A tyrosine flanked by a lysine stood out on the helical surface of the target, a pectinesterase inhibitor domain-containing protein from rosids. The binder, an antibody Fv, met this pair with both chains.

Target: MATTVLKNATDNLNYIEGLIKQTPDPQQERALADCAELYIPVVKYVLPQAIEALSRGHYGFAKYNIADVGKQADNCEKGFSGSSAKSPLTDRNKLVRNLSDIVVAIINVLVKG

Starting design: VH: EVQLVESGGGLIQPGGSLRLSCVVSGFTSRLPWISWIRQAPGKGLEWVSVIYGPTTIYYADSVKGRFTISRDSSQNTLYLQMNSLRAEDTAVYYCAREGLKSTAWGQGTLVTVSS VL: DIQMTQSPSPLSASVGDRVTITCQASQDIGAPLNWYQQKPGKAPKLLIHDTDKLQAGVPSRFSGSGSGTDFTFTISSLQPEDIATYYCQQDYRPQWTFGGGTKVEIK

Folding the sequences together gives this model.
Amino acid sequence: MATTVLKNATDNLNYIEGLIKQTPDPQQERALADCAELYIPVVKYVLPQAIEALSRGHYGFAKYNIADVGKQADNCEKGFSGSSAKSPLTDRNKLVRNLSDIVVAIINVLVKG
Amino acid sequence: EVQLVESGGGLIQPGGSLRLSCVVSGFTSRLPWISWIRQAPGKGLEWVSVIYGPTTIYYADSVKGRFTISRDSSQNTLYLQMNSLRAEDTAVYYCAREGLKSTAWGQGTLVTVSS
Amino acid sequence: DIQMTQSPSPLSASVGDRVTITCQASQDIGAPLNWYQQKPGKAPKLLIHDTDKLQAGVPSRFSGSGSGTDFTFTISSLQPEDIATYYCQQDYRPQWTFGGGTKVEIK
Repeated sequence: MATTVLKNATDNLNYIEGLIKQTPDPQQERALADCAELYIPVVKYVLPQAIEALSRGHYGFAKYNIADVGKQADNCEKGFSGSSAKSPLTDRNKLVRNLSDIVVAIINVLVKG
Repeated sequence: EVQLVESGGGLIQPGGSLRLSCVVSGFTSRLPWISWIRQAPGKGLEWVSVIYGPTTIYYADSVKGRFTISRDSSQNTLYLQMNSLRAEDTAVYYCAREGLKSTAWGQGTLVTVSS
Repeated sequence: DIQMTQSPSPLSASVGDRVTITCQASQDIGAPLNWYQQKPGKAPKLLIHDTDKLQAGVPSRFSGSGSGTDFTFTISSLQPEDIATYYCQQDYRPQWTFGGGTKVEIK
């Protein structure tokens, strides 16, 4: 499940980079660029370290990092609230958030027994 | 093309303060992912601090409590506030922009802490 | 902290020699291990990211290999312009750590 979150975060980053090239509105381009900066550390550090931590039984560290992924998806979405156009990423951000919440819930069950 | 230019280095006495700047150009986002790295004369590279995302900040233990990294997105500028400077803080200070597959570095600014 | 132990340092070789530099991490870091070249008075230049992925414009005589804790950087045929100090750097965590460096010189 955590590897599924990483795949979706990576797909979102690639999608965002494609949209930046096509977006003429400077306000939309800036919001998209901010989203790229939020997803890059998620893909590069946060999710790989959480996956490694799960394989080693470090569930607290993994849970903290997976929860952070959901927060960054929300922060990406919030960056469009000042824009004249709706976010092009709403469904994609929601999917990453929902998958992250599922992984956190699974970890909580495993820890409690 | 992302380019980074450091400034604000100079000679300072122990216990003094300096603020370094890192001006980022060719970058659209308000949330540049920037690290500070230093190199003492004739020595190796030492990571100092990083800021990424809205609020994520880490410091090396050797500078924790003395150095503060911050961002002014309106000017595309990152700062490193250095307080309570010590002789061992003498180094060239670089800022670096982290990406997935690449890292861009500035040319560095020299800080000398000497009586 | 993840400690990076780099050897040899320094290293002397002749033009055309195969040069090998090793880097050991104090823990398993998987693949995110980078190699930098630094010439005097210049900022470090990233040559290789993620163990074995060459940056654009980097000559093919440079290569990297390894995984986990043991990593190797190779120059297949040393050229005069390759005189520099080389650093490994773990990129497993945002709190970067670097090897001590290997100064490569021509005999």

Structures and outcomes alike came from computing and comparing interfaces, not from measurement. Binder residues carry H: (heavy) or L: (light), target residues have no prefix, and numbering is sequential along each chain.

At the start, CDR-L3 gathered around that tyrosine, Y45, while H:E98 and L:D91 formed salt bridges with the lysine, K44. CDR-H1 lay along the acidic stretch containing D34 and E37.

## Trial 1: H:P32S

H:P32S, in CDR-H1, was computed to be strongly unfavorable and was discarded. Proline and serine both only grazed E37, but nearby H:R30 lost its backbone hydrogen bond to D34, and H:S29 left A33. Proline restricts the backbone, so it may have held its neighbors in position.

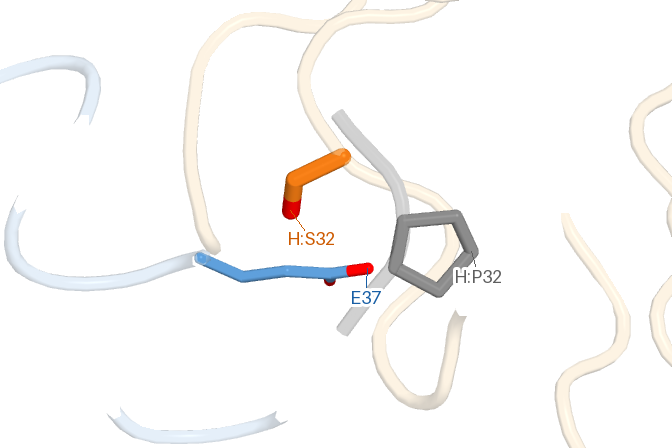
H:P32S beside E37, with the old side chain gray, the new one orange and the target blue. Each close-up shows one of several predicted models, with close polar atoms joined by dashes; the description keeps to bonds found in a majority of the models.

## Trial 2: H:R30Q

With H:R30Q, predicted affinity was far lower, and the starting design remained the current lead. Despite lying near the target's like-charged R30, the arginine had packed against D34 and formed a salt bridge with it. Neutral glutamine cannot supply that charge pairing, a plausible cause, although the variant could not be placed reliably.

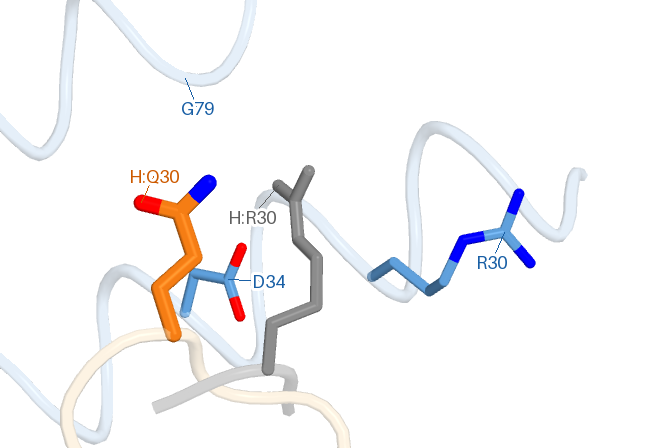
H:R30Q with target residues R30, D34 and G79.

## Trial 3: H:P54G

The CDR-H2 substitution H:P54G left predicted affinity essentially unchanged and was not kept. Proline had rested against L38, which glycine scarcely reached, suggesting that this hydrophobic contact contributed little.

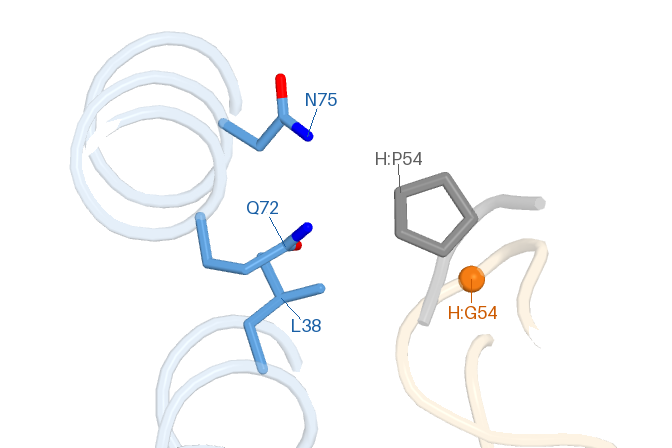
H:P54G with L38, Q72 and N75.

## Trial 4: H:E98V

H:E98V, in CDR-H3, was computed to be favorable and became the current lead. Valine gave up the glutamate's salt bridge and packing with K44, while H:T28 gained contact with the target's R30. Burying a carboxylate costs hydration, and with L:D91 already paired to K44, this bridge may not have repaid that cost.

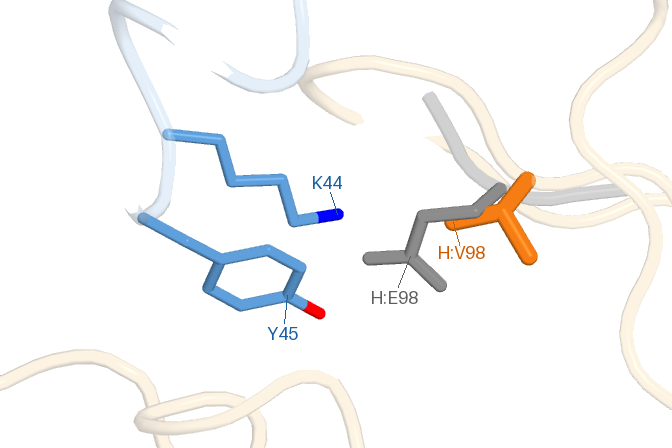
H:E98V beside K44 and Y45.

## Trial 5: H:W33M

H:W33M was computed to be roughly neutral, so the current lead stood. Methionine preserved the backbone hydrogen bond to E37 and the packing against P41 and Y45, but lacked tryptophan's contacts with I40 and K44. New hydrogen bonds elsewhere, including H:Y52 to D68 and H:T56 to Q72, may have offset the losses.

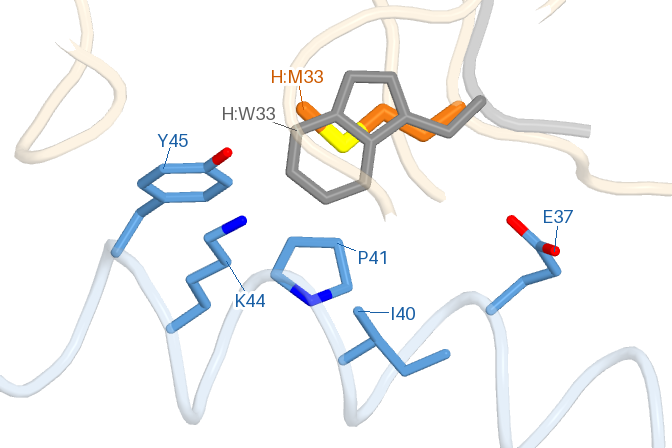
H:W33M among E37, I40, P41, K44 and Y45.

## Trial 6: H:R30I/L:D91Y

Predicted affinity was much lower for H:R30I/L:D91Y, and neither substitution was retained. The arginine had paired with D34, while the aspartate had paired with K44 and hydrogen-bonded to Y45. Losing both charges probably hurt, but the variant had no dependable modelled position, and the two effects could not be separated.

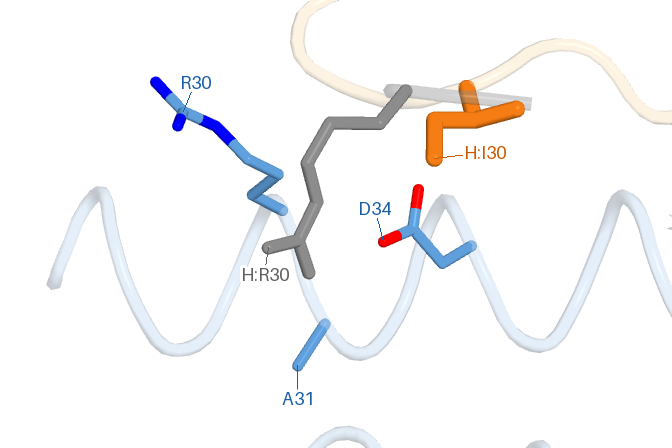
H:R30I, laid onto the earlier design's pose, with target residues R30, A31 and D34.

## Trial 7: H:S29H

H:S29H was computed to be unfavorable and was set aside. Histidine kept contact with A33 and reached E37, but lost serine's hydrogen bond to D34. Adjacent H:T28 also came away from the target's E29, R30 and A33, as though the larger ring had displaced the loop.

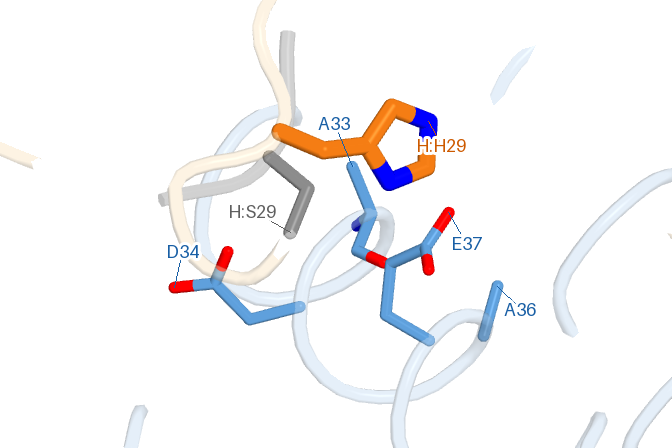
H:S29H with A33, D34, A36 and E37.

## Trial 8: H:S29R

At the same position, H:S29R gave far lower predicted affinity and was dropped. Arginine formed salt bridges with E17 and E37, yet, like histidine, sacrificed the D34 hydrogen bond and the H:T28 packing. A small hydroxyl side chain apparently suited this spot better than a large one, even one of complementary charge.

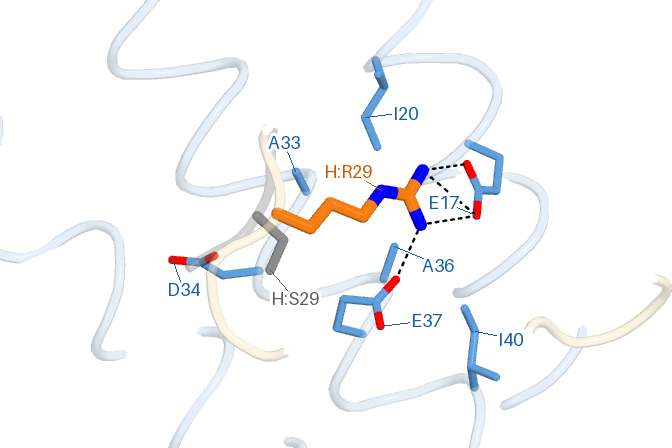
H:S29R with nearby residues including E17, A33, D34 and E37.

## Trial 9: L:R93P

In CDR-L3, L:R93P was computed to be strongly unfavorable, leaving the current lead in place. Proline packed against Y45 and made a backbone hydrogen bond to Q49, residues that arginine had only brushed. However, the binder shifted, and H:L31 and H:P54 lost L38 while H:W33 lost K44. That rearrangement seemingly outweighed the gains.

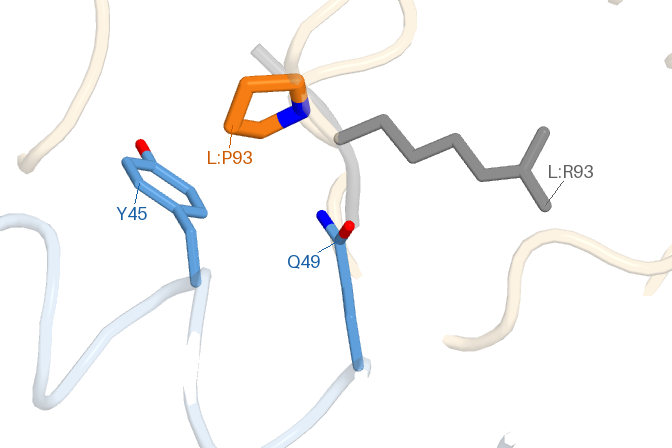
L:R93P beside Y45 and Q49.

## Trial 10: L:P94I

Predicted affinity was higher with L:P94I, which joined H:E98V in the current lead. Isoleucine lay against Y45, as proline had. Elsewhere, H:R30 gained a hydrogen bond to the G79 backbone and H:Y52 reached Q72, although some CDR-H1 packing disappeared. A branched hydrophobic side chain on a freer backbone may have fitted the tyrosine better, but the contacts did not settle the cause.

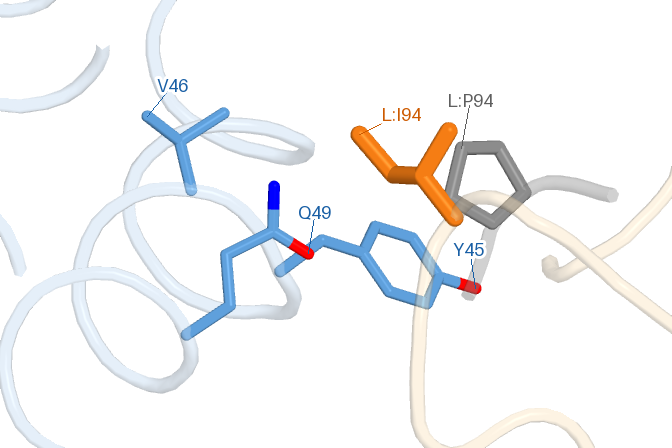
L:P94I with Y45, V46 and Q49.

## Trial 11: H:R30G/L:R93S

The pair H:R30G/L:R93S was computed to be unfavorable and went no further. Glycine retained only the backbone hydrogen bond to D34, and serine lost the salt bridge that L:R93 made with E52 in the current lead. Either broken charge pair, or both, could have been responsible.

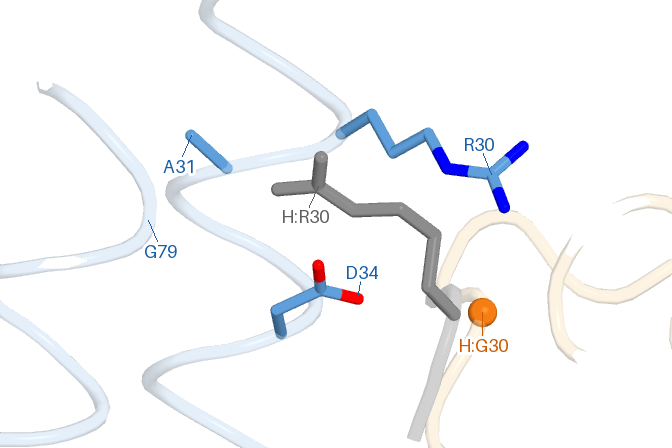
H:R30G with target residues R30, A31, D34 and G79.

## Trial 12: L:Y92R

L:Y92R made little difference to predicted affinity and was not adopted. Tyrosine's hydrogen bond to E52 vanished, and arginine merely skirted K44 and Y45. Either that bond mattered little, or new packing of H:L31 against L38 and H:Y58 against Y64 compensated.

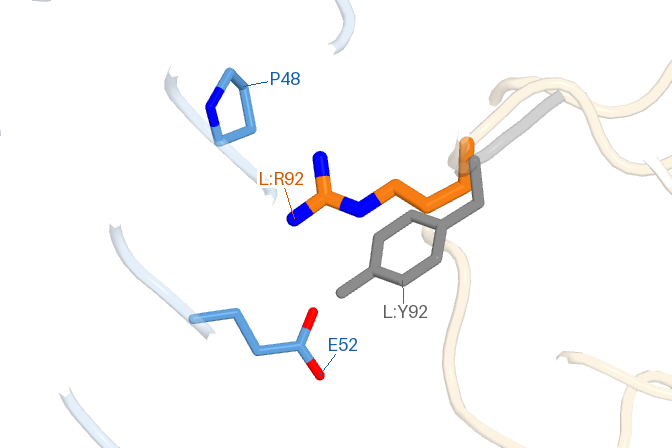
L:Y92R with P48 and E52.

## Trial 13: H:W33M/H:G99R

H:W33M/H:G99R was computed to be favorable, and both substitutions entered the current lead. Methionine reproduced the contacts tryptophan had been making. Where glycine had hardly touched the target, arginine formed salt bridges with E17 and E37 and a backbone hydrogen bond to K44.

Because H:W33M alone had been neutral in an earlier background, the arginine was the likelier source of the gain, though it was never tested alone. It reached the same glutamates as H:S29R had, but left the H:S29 hydrogen bond to D34 intact.

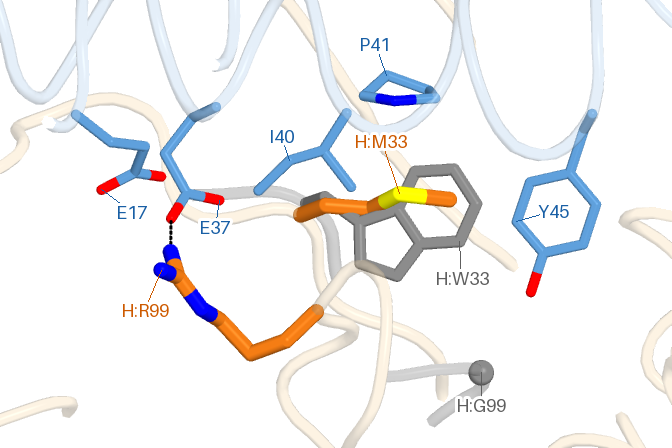
H:W33M/H:G99R among E17, E37, I40, P41 and Y45.

## Trial 14: H:T55E

Predicted affinity stayed about level with H:T55E, so threonine remained. Glutamate turned a glancing contact with K71 into a salt bridge, whose attraction perhaps only balanced the cost of shedding water.

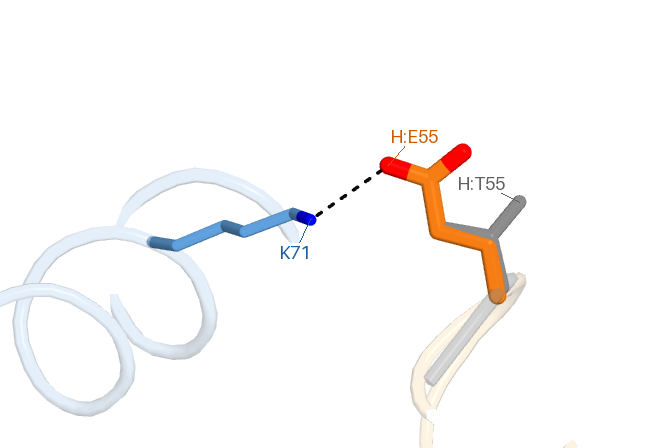
H:T55E beside K71.

## Trial 15: H:Y58R/L:Y92G

Together, H:Y58R/L:Y92G were computed to be about neutral and were not carried forward. Arginine replaced a marginal contact at Y64 with a hydrogen bond to N65 and a salt bridge to D68, while glycine surrendered the contacts with E52. Gain and loss may have cancelled, or both may have been small.

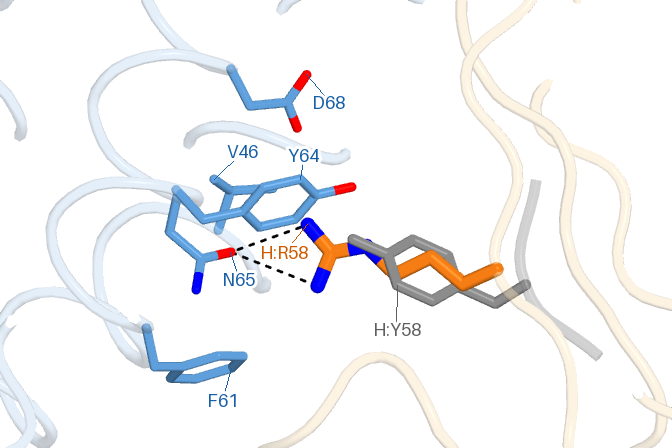
H:Y58R with V46, F61, Y64, N65 and D68.

## What the predictions favored

The best design came from trial 13 and carried H:W33M/H:E98V/H:G99R/L:P94I. Its predicted affinity was far higher than that of the starting design, and its interface was modelled with confidence.

Final design: VH: EVQLVESGGGLIQPGGSLRLSCVVSGFTSRLPMISWIRQAPGKGLEWVSVIYGPTTIYYADSVKGRFTISRDSSQNTLYLQMNSLRAEDTAVYYCARVRLKSTAWGQGTLVTVSS VL: DIQMTQSPSPLSASVGDRVTITCQASQDIGAPLNWYQQKPGKAPKLLIHDTDKLQAGVPSRFSGSGSGTDFTFTISSLQPEDIATYYCQQDYRIQWTFGGGTKVEIK

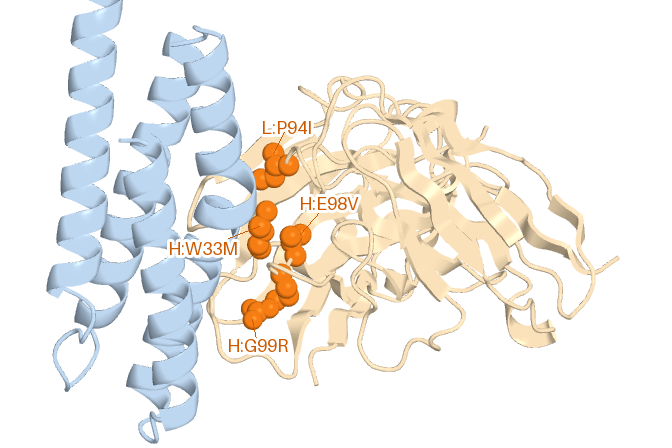
The final complex, with the target pale blue, the binder pale orange and the side chains changed from the start as orange spheres.

The predictions favored arginines facing the target's acidic patch: H:R30 at D34, and H:R99 at E17 and E37 alongside the unaltered H:R97. In CDR-H1 they preferred a small hydrogen-bonding serine at H:29 and a proline at H:32. Around Y45 they favored hydrophobic packing, with isoleucine at L:94 and either methionine or tryptophan at H:33. L:D91 supplied the acidic partner for K44, while valine was preferred to another acid at H:98.

The changes to avoid were enlarging H:S29, removing the charge of H:R30, replacing H:P32 with serine and putting proline at L:93. Extra salt bridges from CDR-H2 brought no clear predicted gain. Added charge appeared most useful where it reached E17 and E37 while preserving the hold of CDR-H1 on D34.